# Fitting a helical minibinder to a Boletus IPT/TIG domain

The target was an IPT/TIG domain-containing protein from Boletus, or possibly one domain of it: MFAKLSALALFLASAAAQSTITVPDQADWGDVILVKFGGFVKDVFGGNVNVDLILTGMNTPQTYLIGYQTPVYSGVIKVVLPYVVDQGAQYQLVAANLNEGYDYARSNIITVN

The starting design was a 73-residue minibinder: GRRERIRALREEFRPRLEEAAGEEPFSWEAFNEITRELQERINAIDSSRLTPAERRELLRFLADIFREALERQ

Predicted structure:
Amino acid sequence: MFAKLSALALFLASAAAQSTITVPDQADWGDVILVKFGGFVKDVFGGNVNVDLILTGMNTPQTYLIGYQTPVYSGVIKVVLPYVVDQGAQYQLVAANLNEGYDYARSNIITVN
Amino acid sequence: GRRERIRALREEFRPRLEEAAGEEPFSWEAFNEITRELQERINAIDSSRLTPAERRELLRFLADIFREALERQ
């Protein structure tokens, strides 16, 4: 690690390693929740980071696209939880770039009642 | 096989998803209900859950619908 951290490598690793997404631990069906983003600043060239938002089940097979190219530079957004079939099920919110095929971050687990 | 049947289901649901994606005002609830129904139909093909690859393909399909809806506006 230490010997491989050039200024550029440290810069790139910092951007990727610091991306966080935080949701409430619990919510009800159809709630509007506040989603907090850390480390999703403008990219190194001044462009805003837009993310796809995915609600993926931990022990349920269901997955939902719940945001499309959503601006997150404000650090906080409002997201409406879908009406999901499994009461009491656990989900994780994923911020991804579906076009490029990678995930930026995954949230803490949220239980939806 | 299964891949072809999933593709056919996606095409069956495409008009409903496209209509929902372009609706004013847009409703995630309405869009996600259609998505839930599509996933139920896929899971019923051979009583197996979506694989990680199938989930990724479904999510890309849904994202493409939004991209196309935005391009039409």

The site centred on a target strand running from Thr63 to Gly67, flanked by Pro61, Gln62 and Tyr68, with loops around Pro82 and Leu98 nearby. The binder lay against it with its second and third helices. All structures and binding outcomes described here were computed, and none was measured. Every swap was in the binder, and each variant was built on the best design so far and compared with it.

## The two ends of the central strand

The first variant was W28L/Q39N, in helix 2. Trp28 had covered target Leu65, Ile66 and Gly67, while Gln39 had hydrogen-bonded to target Gln62 and the Thr63 backbone. The variant was predicted to bind far worse and could not be placed reliably on the target. Both side chains had shrunk, so either could have been responsible.

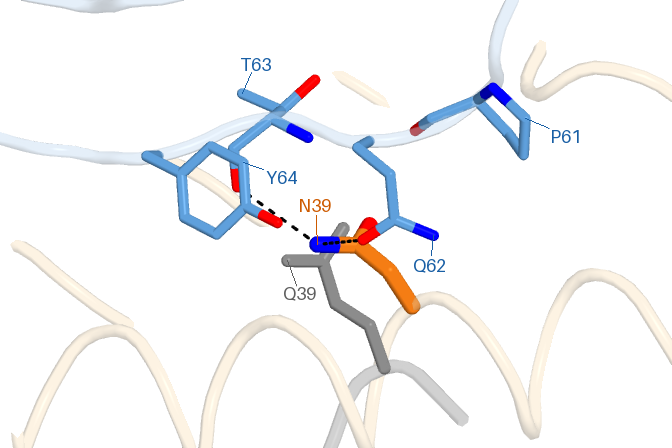
The Q39N swap beside target Pro61 through Tyr64, with the old side chain gray, the new one orange and target residues blue. Dashes in these pictures mark polar contacts in a single prediction; the description keeps to bonds found in a majority of the models.

Q39A changed only the glutamine that had bonded to target Gln62 and Thr63. Predicted affinity was much lower, and no dependable binding mode emerged. Alanine's side chain cannot form hydrogen bonds, which suggested that the starting design relied on the amide's bonds or its packing.

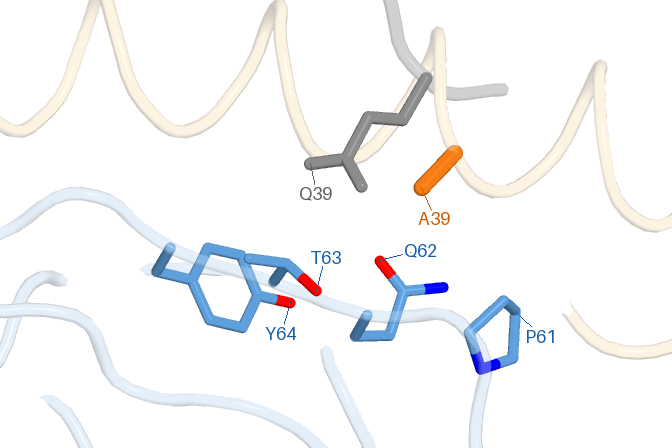
Q39A beside target Pro61, Gln62, Thr63 and Tyr64.

R55K/R56Y altered neighbours in helix 3. Arg55 had hydrogen-bonded to target Thr56 and the Pro61 backbone and rested against Pro61 and Thr63, whereas Arg56 had no lasting partner. The pair outperformed the start in silico and was carried forward. Lys55 kept only the Thr63 contact, but Tyr56 lay against target Leu98 and Gly101 and bonded to the Leu98 backbone. This new hold on the loop may have outweighed the lost bonds, although neither swap was tested alone.

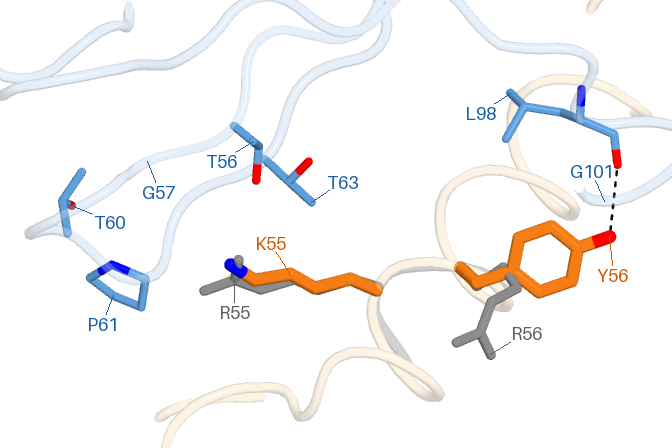
R55K/R56Y among target Thr56, Pro61, Thr63, Leu98 and Gly101.

W28F replaced the tryptophan that now spanned target Leu65 through Tyr68. The swap was predicted to destabilize the complex greatly, leaving the binder's position uncertain. Aromatic character alone seemed insufficient, perhaps because a single ring covers less of the strand.

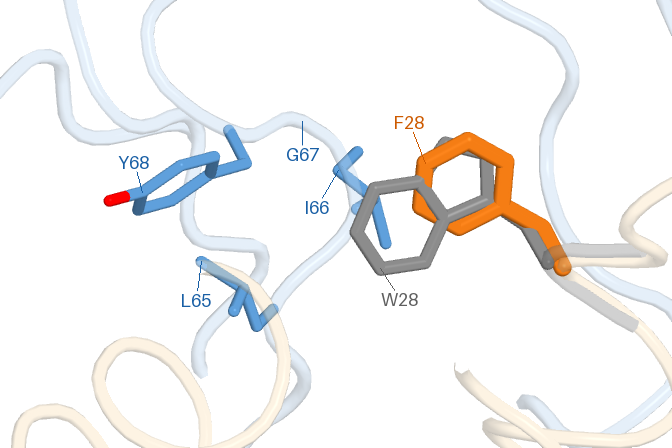
W28F, laid onto the earlier design's pose, beside target Leu65 through Tyr68.

Q39N, this time alone, shortened the residue that touched target Gln62 and bonded to the Thr63 backbone. Predicted affinity was essentially unchanged, and Gln39 stayed. Asn39 preserved both interactions, and binder Lys55 gained a hydrogen bond to target Thr56. A shorter amide apparently sufficed. That cast suspicion on W28L in the first variant, though the surrounding design had since changed.

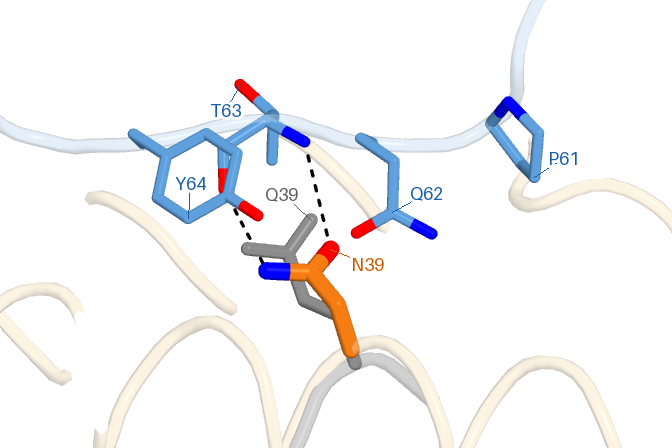
Q39N near target Pro61 through Tyr64, with the old binder laid onto the new pose.

## Around the strand and its neighbouring loops

E33S replaced a helix 2 glutamate that leaned on target Val84. The variant performed about equally in silico and was not kept. Ser33 only grazed the valine, suggesting that this contact contributed little.

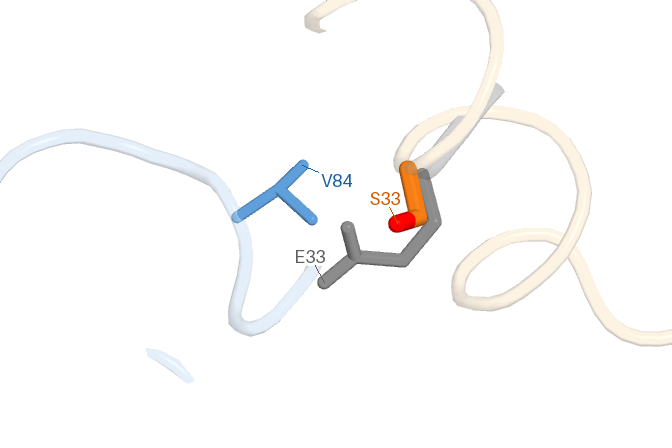
E33S next to target Val84.

L58R changed a helix 3 leucine that only brushed target Thr63. Predicted affinity was far lower, and no reliable arrangement of the complex was found. So light a contact did not explain the result; the leucine may instead have supported the binder's own fold.

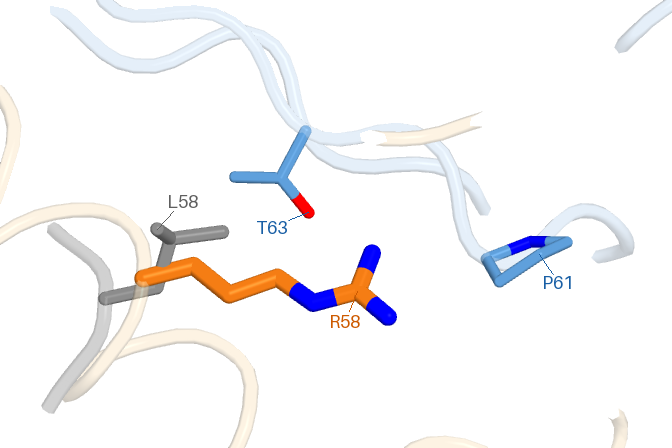
L58R near target Pro61 and Thr63.

T35M lengthened a helix 2 residue that was then in faint contact with target Thr63 and Tyr64. It underperformed badly in silico, with no trustworthy placement. Methionine's nonpolar side chain may have been a poor match for the polar backbone of the nearby strand.

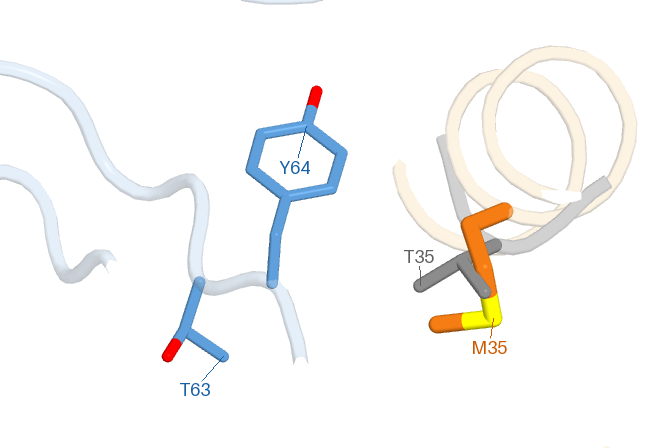
T35M, laid onto the earlier design's pose, beside target Thr63 and Tyr64.

W28M put a flexible chain in place of the rings covering target Leu65 through Tyr68. The variant was predicted to bind much worse, and its docking was unresolved. Together with the phenylalanine result, this pointed to a need for tryptophan's broad, rigid surface.

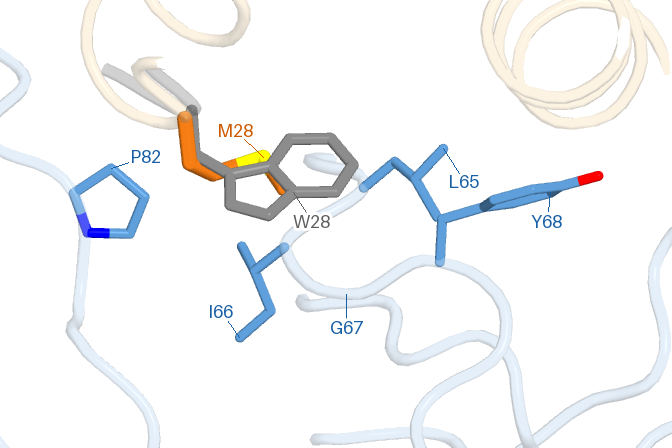
W28M with target Leu65 through Tyr68 and Pro82.

N43A/L59M/A63F involved both helices. Asn43 had touched target Pro61, Leu59 had nestled among target Ile54, Thr63, Leu65 and Leu98, and Ala63 had met target Tyr68. The combination was predicted to destabilize the complex severely. Ala43 lost its partner, while Met59 added target Tyr64 and Phe63 added target Asp52, Leu98 and Asn99. Binder Tyr56 lost its Gly101 contact and its bond to the Leu98 backbone, which binder Arg60 now bonded instead. The added bulk may have displaced helix 3, but no single swap could be blamed.

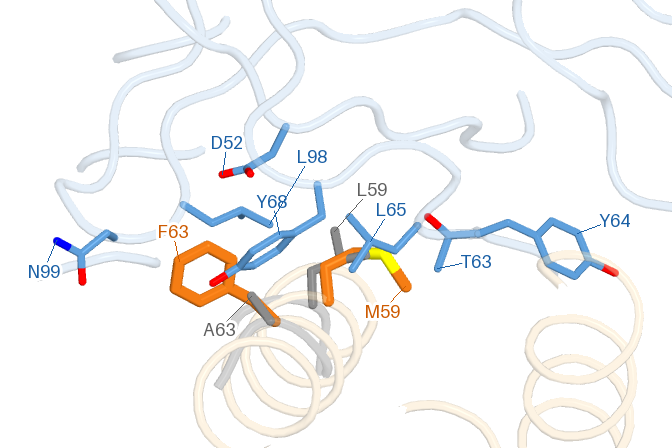
L59M/A63F among target Asp52, Tyr64, Leu65, Tyr68, Leu98 and Asn99.

## The surface spanning target Leu65, Tyr68 and Leu98

T35Q/R49P/L70R changed widely spaced positions. Thr35 had skimmed target Thr63 and Tyr64, loop residue Arg49 had touched target Pro61 and bonded to the Thr60 backbone, and Leu70 had rested on target Tyr68. Predicted affinity was higher, and all three swaps were kept. Gln35 lay against target Tyr64 and Leu65 and hydrogen-bonded to the Leu65 backbone. Pro49 scarcely reached Pro61, Arg70 stayed on Tyr68, and binder Trp28 and Glu29 picked up target Val80. Glutamine's backbone bond, which methionine could not readily make, was a plausible contributor, but its effect was not isolated.

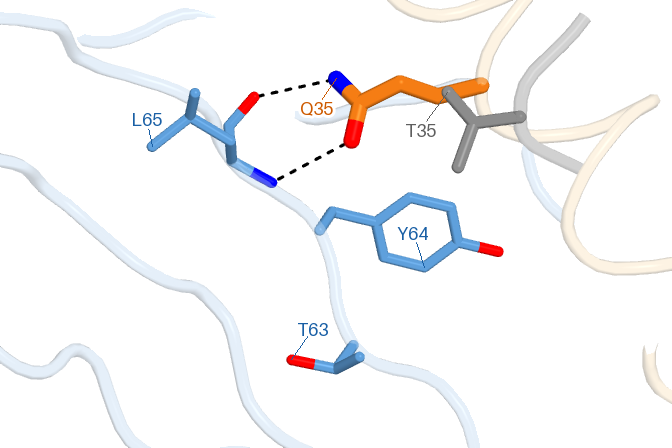
T35Q alongside target Thr63, Tyr64 and Leu65.

L62D introduced a charge where a helix 3 leucine met target Leu65. The variant was predicted to bind about as well, and leucine was retained. Asp62 still touched Leu65, and among several shifts, binder Trp28 gained a bond to the target Ile66 backbone. These shifts may have offset the cost of placing a charge against a nonpolar group.

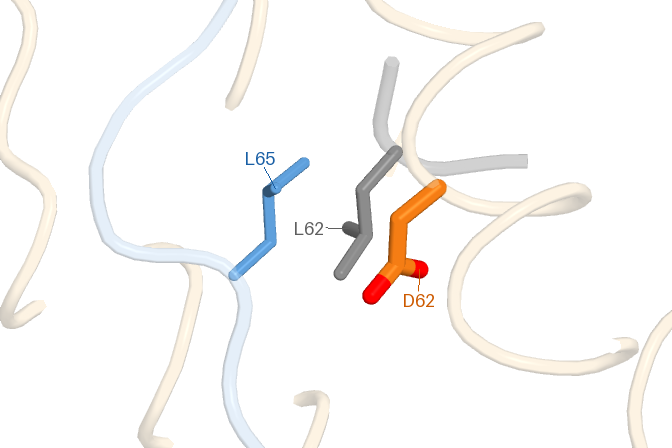
L62D against target Leu65.

R60E reversed the charge of a helix 3 residue lying on target Leu98. It underperformed in silico. Glu60 made no persistent contact, and binder Tyr56 also stopped packing against Leu98. Arginine's longer reach probably helped hold this loop, although charge could also have mattered.

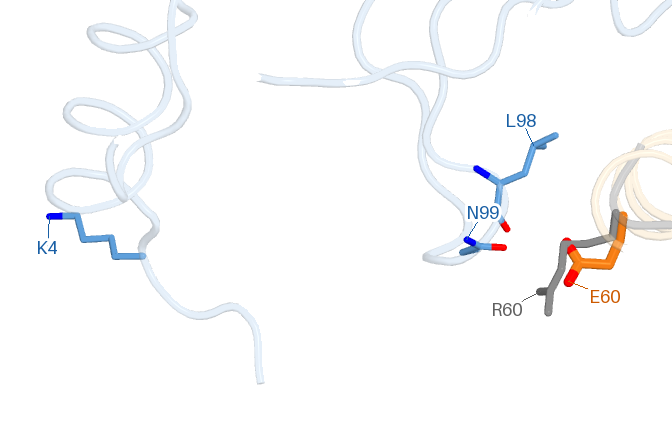
R60E near target Lys4, Leu98 and Asn99.

F66M replaced a helix 3 ring that touched target Leu65 and Tyr68. The variant was predicted to bind better and became the best design so far. Met66 contacted only Tyr68, but binder Trp28, Leu59 and Ala63 gained contacts with target Tyr68, Thr63 and Leu98, respectively, while Lys55 left Thr63. The slimmer, more flexible chain may have let its neighbours settle closer.

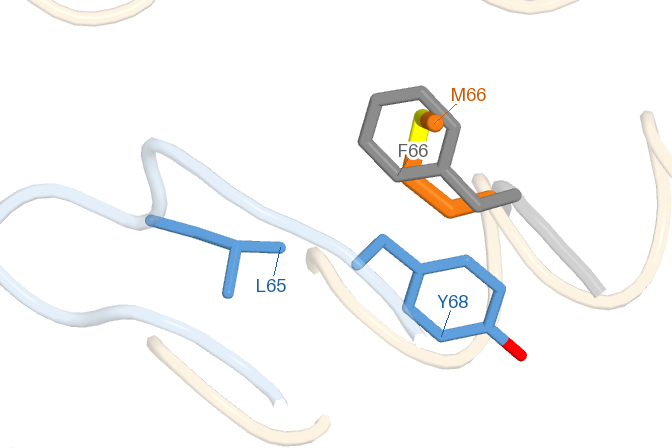
F66M beside target Leu65 and Tyr68.

L62G removed the leucine side chain that rested on target Leu65. Predicted affinity was far lower. Gly62 hardly reached Leu65, binder Asn32 lost a bond to the target Val80 backbone, and binder Arg36 left target Tyr83. Since aspartate had been tolerated earlier, the likely problem was an empty space or glycine's tendency to weaken helices, more than lost hydrophobicity.

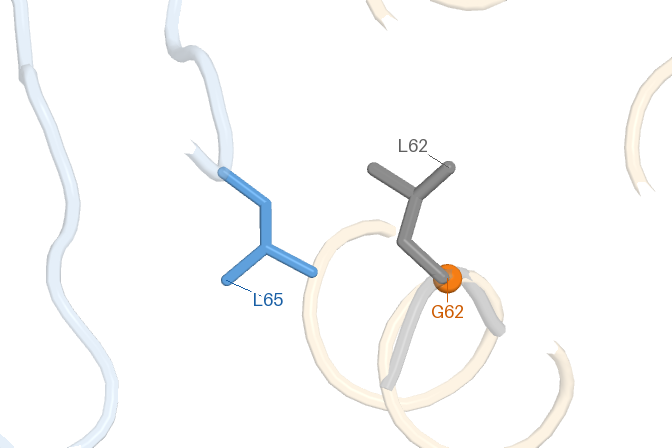
L62G opposite target Leu65.

## Target Val80 and Leu65

E29K reversed the charge of a helix 2 residue touching target Val80. The predicted stability of the complex was about the same, so Glu29 remained. Lys29 made only glancing contact with Val80, and binder Arg36 gained a bond to the target Tyr83 backbone. The sign of the charge seemed unimportant here.

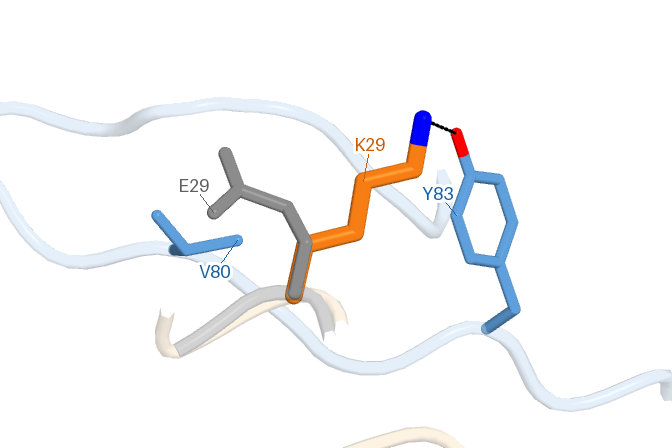
E29K near target Val80 and Tyr83.

F31Y/L62S changed residues facing target Leu65, which Phe31 had brushed and Leu62 had pressed against. The pair was predicted to bind far worse. Ser62 still met Leu65, but Tyr31 had no stable target contact. Binder Gln35 lost its packing on the strand, and Asn32 its bond to target Val80. Either the added hydroxyl at 31 or the small serine at 62 could have disturbed how the helices sat together.

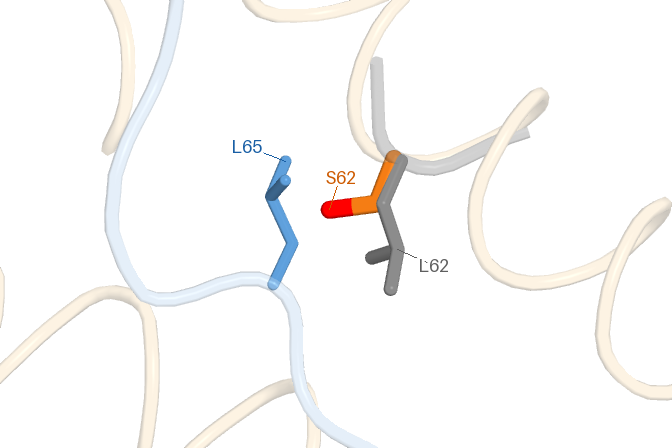
L62S beside target Leu65.

## The whole interface

The best design overall carried T35Q/R49P/R55K/R56Y/F66M/L70R and was predicted to bind far better than the start, with a confidently modelled interface. Its sequence was: GRRERIRALREEFRPRLEEAAGEEPFSWEAFNEIQRELQERINAIDSSPLTPAEKYELLRFLADIMREARERQ

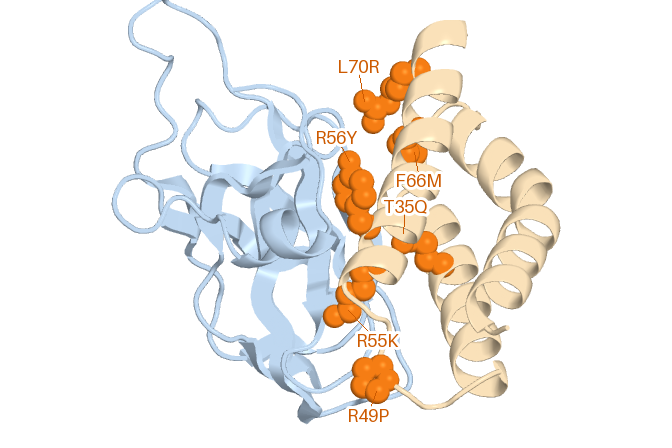
The final complex, with the target pale blue, the binder pale orange and side chains that differ from the start shown as orange spheres.

On binder helix 2, the predictions favored tryptophan at 28, spread over target Leu65 through Tyr68, and amides that could hydrogen-bond to the strand's backbone. Glutamine or asparagine served at 39, and glutamine at 35 belonged to a favorable combination. Positions 29 and 33 tolerated the swaps tried.

On helix 3, they favored tyrosine at 56, introduced together with Lys55, and arginine at 60, both holding the target's Leu98 loop. Methionine was preferred to phenylalanine at 66, against target Tyr68. Leu59 and the small Ala63 completed this surface, and position 62 accepted leucine or aspartate.

The predictions argued against smaller residues at binder position 28, methionine at 35, alanine at 39, arginine at 58, glutamate at 60 and glycine at 62. They also disfavored F31Y/L62S and N43A/L59M/A63F, the latter even though its larger side chains reached additional target residues.